The target is the mammalian cell entry protein from Mycobacteriaceae.

Target sequence: MLVVVLGGLTGWLAYRGYQSHQADEQRNMFVQVGRQGALNLTTIDWQHADKDVQRILDSATGTFYDDFQKRSGPFIEVVKKAQSKSEGKVTEAGLESRTENEGQVLVAVTVNTSNAGAPEQEPRSWRMRITVQKVNEEAKVSKVEFVP

Starting nanobody, numbered sequentially: EVQLLESGGGEVQPGGSLRLSCAASGFTLSKYWTSWYRQAPGKQREWVSTILPNGVTLYAESVKGRFTISRDNAKNTLYLQMSSLRAEDTAVYYCAKENEQVNPLAIFFGAADYWGQGTLVTVKP

A model of the two together, with the target as the first chain:
Amino acid sequence: MLVVVLGGLTGWLAYRGYQSHQADEQRNMFVQVGRQGALNLTTIDWQHADKDVQRILDSATGTFYDDFQKRSGPFIEVVKKAQSKSEGKVTEAGLESRTENEGQVLVAVTVNTSNAGAPEQEPRSWRMRITVQKVNEEAKVSKVEFVP
Amino acid sequence: EVQLLESGGGEVQPGGSLRLSCAASGFTLSKYWTSWYRQAPGKQREWVSTILPNGVTLYAESVKGRFTISRDNAKNTLYLQMSSLRAEDTAVYYCAKENEQVNPLAIFFGAADYWGQGTLVTVKP
């Protein structure tokens, strides 16, 4: 009698530990995708702007993909004509909320930008809410919002 | 205090022309990226054109070849010369001062520091 109860309790506790670990892995995955999305958006070099834009689109889905794809040609032109080079550095990233297939990641990024013919520029801090959506076992950016 | 005051809007026939002006005060217009945006009824505000401190001009694909951005540094005034106007150009047009540390991405998210109150352009059918 005691052996059966202890065996059942042990099995139930192991199952709960497994479920908790799976939830932690999903939260970490959302944060990493949000972090990488912010880096991709803020790290653009006019010398390979087409490739940088494609990297953003490859990791995008939903309304963000559609909106950014429409603007990608003009965006590449702006970057090339300005000879713009930006480098993003994530200073903080955390999960704000999540559901089964979606996570909202708050990301703070410091961006250094240089443009041809512009005076020296100081780094700018950006805060973004990045919605990450899991689609067919892939997690992609589905929405980007600036947060004051 | 930064101020931007748009003028020159009005009604025009298709194919017509208008010149918008934006009188700037509180900053030197030629030291910053400065832009025109527009917002049609029921639509999101969209980028139209930008001029850089070094004089480089940039245009949205929808207006390229028809609109010309320029500035008069002595008058600290930004201009948008619009020609070959179409019905889809009907919108409120805004002048904007972009951030000191402007990034091309910020332009497309509409993250300018300062905005004017807008001037209405109506292209009659």

All structures and binding changes here are computed predictions, not measurements.

Problem: Would p.Leu52Val + p.Val102Tyr strengthen the binder's grip on the target?

Solution: No, the predicted grip weakens. In CDR2, the shorter Val52 no longer reaches target Ala82. In CDR3, the backbone hydrogen bond from position 102 shifts from target Asn115 to Thr113, and binder Asn103 and Pro104 lose contacts, suggesting a displaced loop. The starting design remains the parent, the base for further mutations.

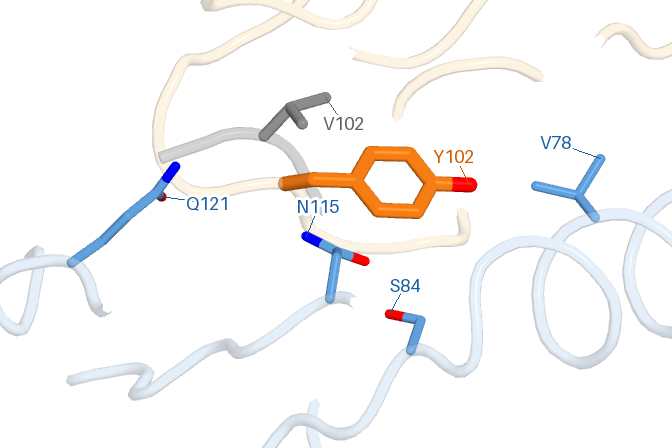
Binder p.Val102Tyr (old side chain gray, new orange) with target Val78, Ser84, Asn115 and Gln121 (blue). Dashes in these pictures mark polar contacts in a single prediction; the description keeps to bonds found in a majority of the models.

Problem: Does p.Gln101Asn + p.Val102Pro affect binding?

Solution: It seems to: predicted binding improves. In CDR3, Asn101 gives up glutamine's contacts with target Glu122, but hydrogen-bonds to target Asn115 and the backbones of Thr113 and Asn115. Pro102 keeps the backbone bond to target Asn115. The shorter amide may fit better while proline stiffens the loop. Both mutations enter the parent.

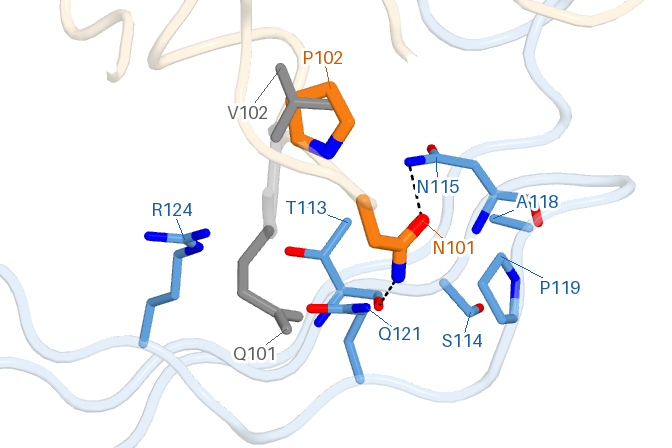
Binder p.Gln101Asn + p.Val102Pro with target Thr113, Asn115, Ala118 and Gln121.

Problem: Is p.Leu52Trp + p.Asn101His beneficial, detrimental or neutral?

Solution: Detrimental, in the model. Trp52 rests against target Lys81 and Ala82, but His101 loses asparagine's hydrogen bonds and touches only target Gln121. The extra packing may not repay that loss.

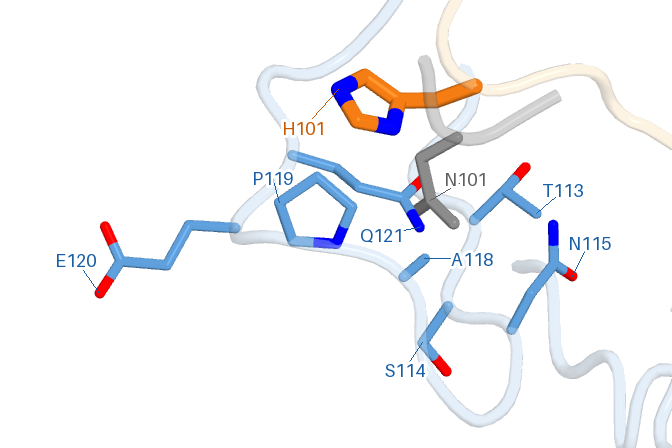
Binder p.Asn101His with target Thr113, Asn115 and Gln121.

Problem: Is the p.Leu58Lys + p.Leu105Glu variant expected to bind worse?

Solution: Yes, the prediction is far worse. The variant cannot be placed reliably on the target, so its contacts are unknown. In the parent, CDR2 Leu58 lies against target Glu77 and Val78, and CDR3 Leu105 nestles among target Leu41, Phe75, Trp126 and Phe146. Burying charges on these largely nonpolar surfaces is probably costly.

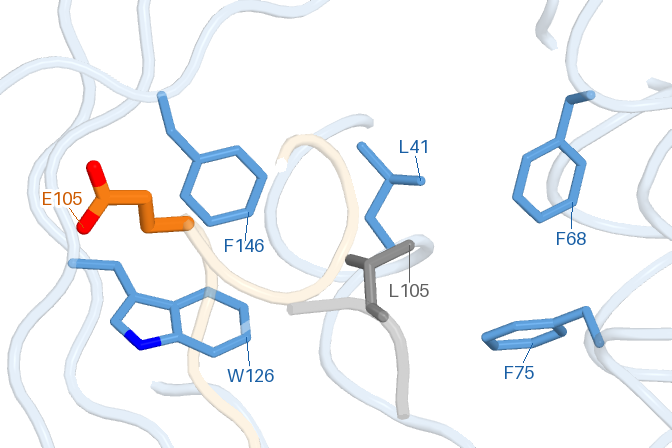
Binder p.Leu105Glu, overlaid on the parent's pose, with target Leu41, Phe75, Trp126 and Phe146.

Problem: What's the likely effect of p.Asn103Ser + p.Asp113Arg?

Solution: Likely no real change in modelled binding. Ser103 still touches target Trp126 but loses the hydrogen bonds to Ser86 and Thr113. Further along CDR3, Asp113 only grazes target Arg124, and its replacement finds no lasting partner. The contacts do not explain why the lost bonds cost so little. The parent stays.

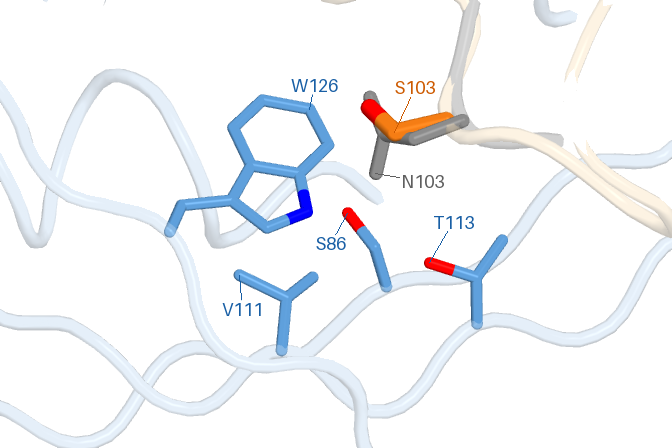
Binder p.Asn103Ser with target Ser86, Thr113 and Trp126.

Problem: Would p.Glu100Pro + p.Leu105Ile strengthen the grip?

Solution: No, predicted binding stays roughly where it was. In CDR3, Pro100 loses a hydrogen bond to target Gln121, while binder Asn99 gains one to target Arg124. Ile105 occupies the same hydrophobic patch, exchanging target Phe146 for Phe68. These trades may balance, and neither mutation is kept.

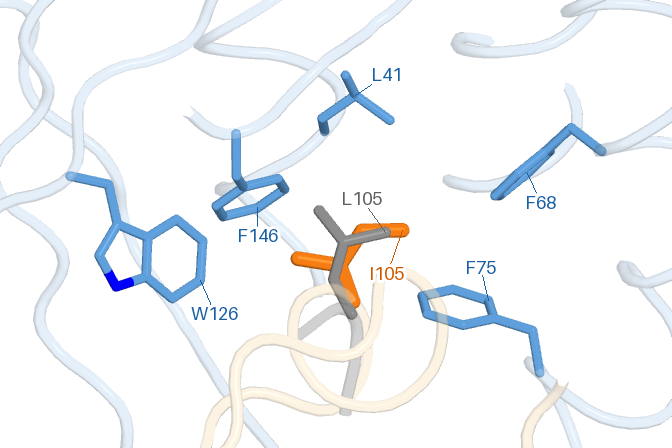
Binder p.Leu105Ile with target Leu41, Phe68, Phe75 and Trp126.

Problem: Does p.Asn103Thr + p.Asp113Trp affect binding?

Solution: It seems to: computed binding weakens. Thr103 keeps the hydrogen bond to target Thr113 but not Ser86, and binder Trp113 merely brushes target Arg124. Binder Leu105 and Phe109 also lose contact with target Trp126 and Val144, respectively. Since the Ser103 variant tolerates losing both bonds, disturbed packing is the more plausible cause.

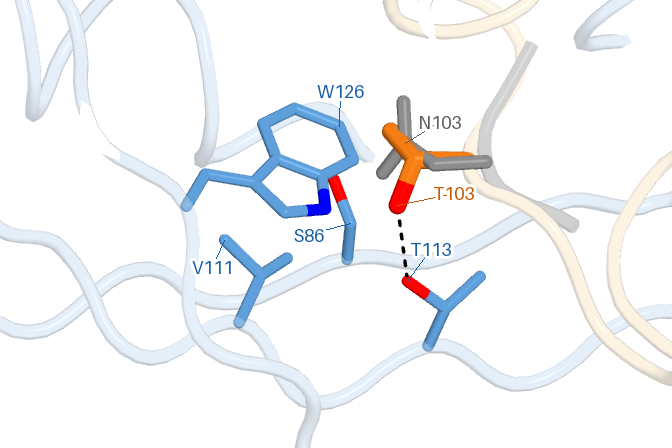
Binder p.Asn103Thr with target Ser86, Thr113 and Trp126.

Problem: Which label fits p.Asn101His + p.Asp113Tyr: beneficial, detrimental or neutral?

Solution: Detrimental, by a large predicted margin. His101 again forfeits the hydrogen bonds to target Thr113 and Asn115, and binder Tyr113 makes no stable contact. Two losses involving histidine suggest that its ring fits poorly here, although neither variant tests it alone.

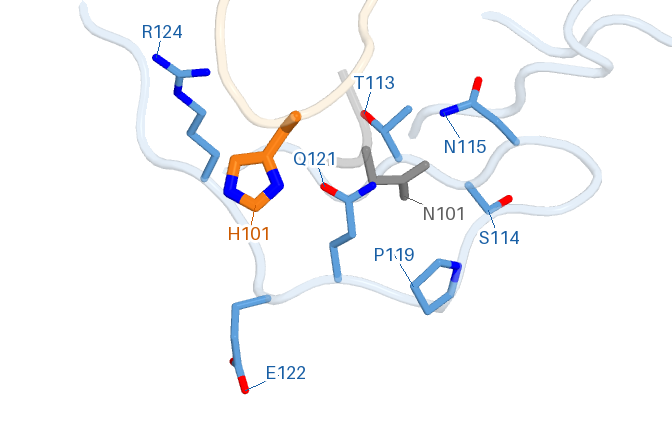
Binder p.Asn101His with target Thr113, Asn115, Gln121 and Arg124.

Problem: Is the p.Asn99Arg + p.Pro104Thr variant expected to bind worse?

Solution: Yes, worse in the model. In CDR3, Arg99 gains contact with target Trp126 but brings positive charge close to target Arg124. Where Pro104 fits against target Phe75, Val78, Val79 and Ser84, threonine retains only Val78. Repulsion and poorer packing may both contribute.

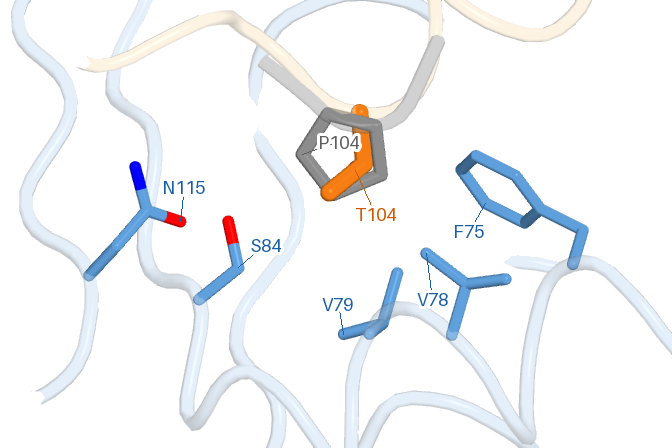
Binder p.Pro104Thr with target Phe75, Val78, Val79 and Ser84.

Problem: What's the likely effect of p.Phe109Tyr + p.Ala111Arg?

Solution: Likely a large gain in predicted binding. In CDR3, Tyr109 stays on target Phe146 but leaves Val144. Arg111 also reaches that ring, whereas alanine has no consistent contact. Arginine's long side chain and flat, charged tip can suit an aromatic surface, though one added contact hardly explains so large a gain. The pair enters the parent.

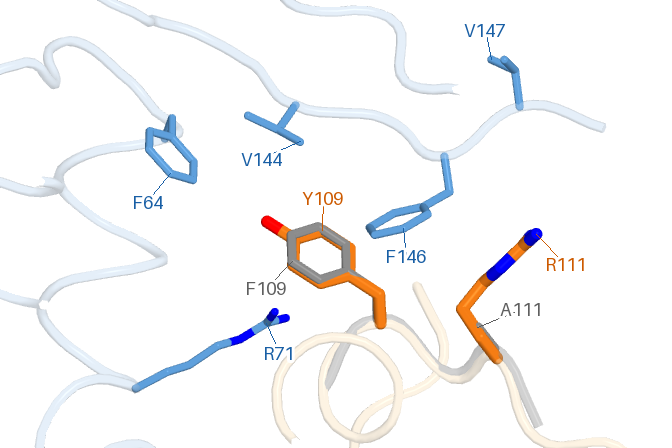
Binder p.Phe109Tyr + p.Ala111Arg with target Val144 and Phe146.

Problem: Would p.Asn99Ser + p.Asn103His strengthen the grip?

Solution: No, modelled binding is about the same. His103 keeps a hydrogen bond to target Ser86 and trades the one to Thr113 for the backbone of Thr42. Ser99 draws away from target Arg124, and binder Asn101 loses its own bond to target Thr113. Histidine's new contacts may offset these losses. The parent is unchanged.

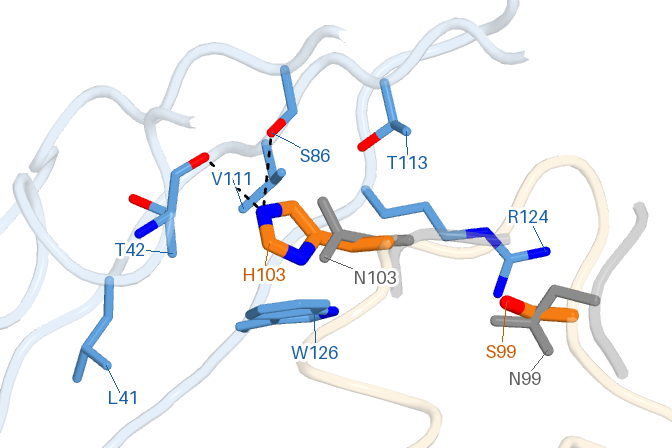
Binder p.Asn99Ser + p.Asn103His with target Thr42, Ser86, Arg124 and Trp126.

Problem: Does p.Pro104Met + p.Tyr109Leu affect binding?

Solution: It seems to: predicted binding weakens sharply. Met104 still meets target Phe75, Val78 and Val79, and Leu109 still meets target Phe146. However, binder Trp33, Leu58 and Leu105 each lose a contact with the target helix, and framework Glu61 approaches the like-charged target Glu77. Hydrophobicity alone may not replace the shapes of the two rings.

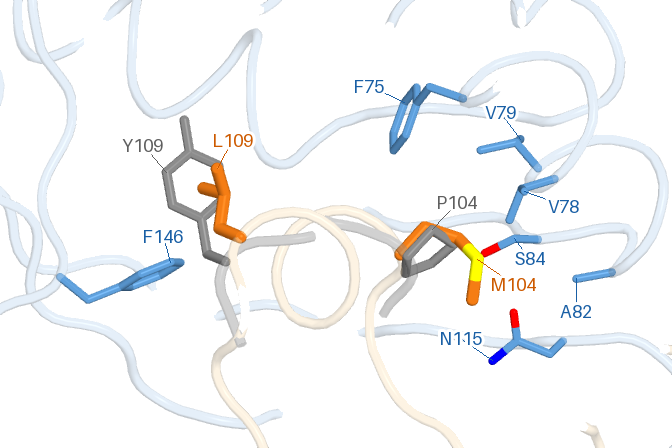
Binder p.Pro104Met + p.Tyr109Leu with target Phe75, Val78, Val79 and Phe146.

Problem: Is p.Val56Ser + p.Ala106Glu beneficial, detrimental or neutral?

Solution: Beneficial, the model predicts. In CDR3, Glu106 keeps alanine's contact with target Trp126 and adds a salt bridge to Arg124, which also gains hydrogen bonds from the backbones of binder Glu100 and Asn101. In CDR2, Ser56 touches target Lys81 as valine does, and binder Thr57 gains a backbone bond to that lysine. Either site may supply the gain, and both mutations are carried forward.

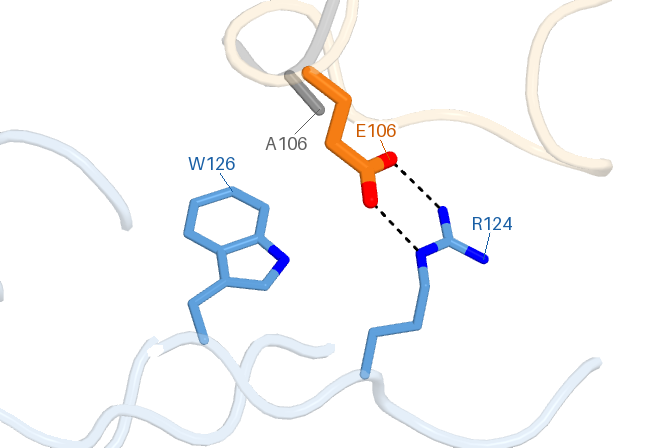
Binder p.Ala106Glu with target Arg124 and Trp126.

Problem: Is the p.Leu52Trp + p.Arg111Tyr variant expected to bind worse?

Solution: Yes, computed binding is worse. Trp52 trades target Ala82 for Val78 and Lys81, while Tyr111 remains on target Phe146. Binder Ser56 loses target Lys81, and binder Tyr109 loses target Val144, a contact it has regained in the parent. Crowding in CDR2 or the loss of arginine's charge could be responsible.

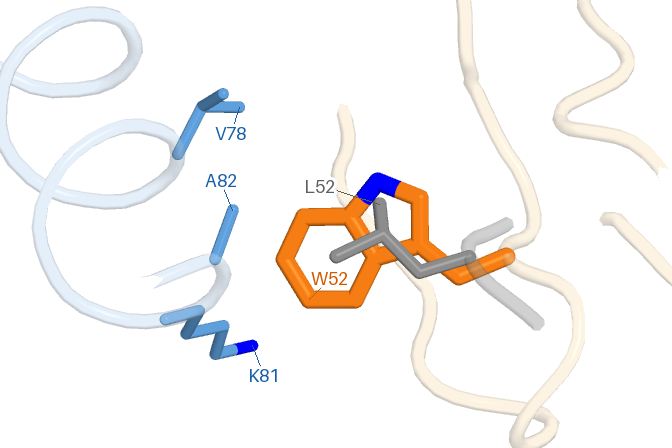
Binder p.Leu52Trp with target Val78, Lys81 and Ala82.

Problem: What's the likely effect of p.Thr57Tyr + p.Pro102Asp?

Solution: Likely a loss in predicted binding. Both positions keep their backbone bonds, to target Lys81 and Asn115 respectively. Yet binder Asn101 loses its bonds to the backbones of target Thr113 and Asn115, and binder Glu100 loses its bond to target Arg124, now close to the binder's positive Arg111. Removing proline may loosen the loop, though Tyr57 could also contribute.

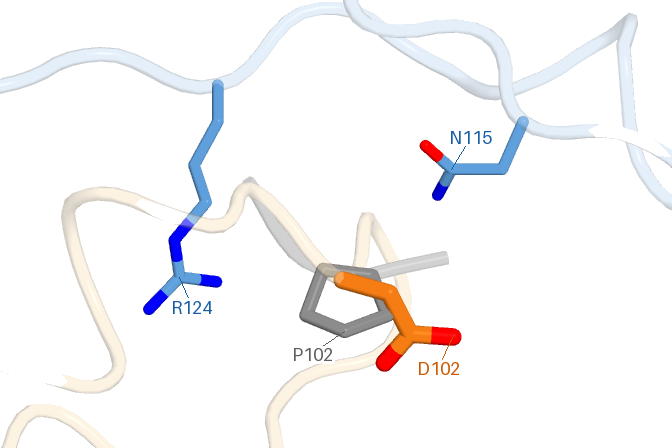
Binder p.Pro102Asp with target Asn115 and Arg124.

The best design carries p.Val56Ser + p.Gln101Asn + p.Val102Pro + p.Ala106Glu + p.Phe109Tyr + p.Ala111Arg. It is predicted to bind far better than the start, and its interface is modelled with confidence.

Final sequence: EVQLLESGGGEVQPGGSLRLSCAASGFTLSKYWTSWYRQAPGKQREWVSTILPNGSTLYAESVKGRFTISRDNAKNTLYLQMSSLRAEDTAVYYCAKENENPNPLEIFYGRADYWGQGTLVTVKP

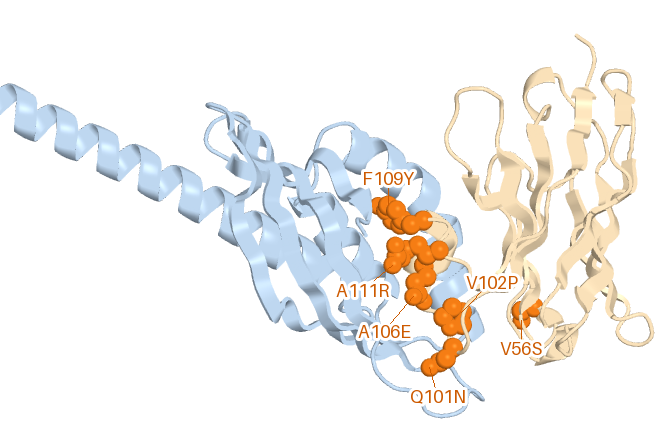
The final complex, with the target pale blue, the binder pale orange and the mutated side chains as orange spheres.

Against this target, the predictions favor an interface led by CDR3, although paired mutations leave individual contributions uncertain. They favor a compact amide at binder position 101 and proline at 102, facing target Thr113 and Asn115. Binder Pro104, an aliphatic residue at 105 and Phe108 cover the hydrophobic surface around target Phe75. An acid at 106 complements target Arg124, and binder Tyr109 and Arg111 meet target Phe146. Binder position 103 appears to tolerate serine or histidine in place of asparagine. Binder Trp33, Leu52, Ser56, Thr57, Leu58 and Lys64 add support along the target helix from Glu77 to Ala82.

The predictions disfavor variants that put charges at binder positions 58 and 105, tryptophan at 52, histidine at 101 or positive charge beside target Arg124, as well as those that give up proline at 102 or 104.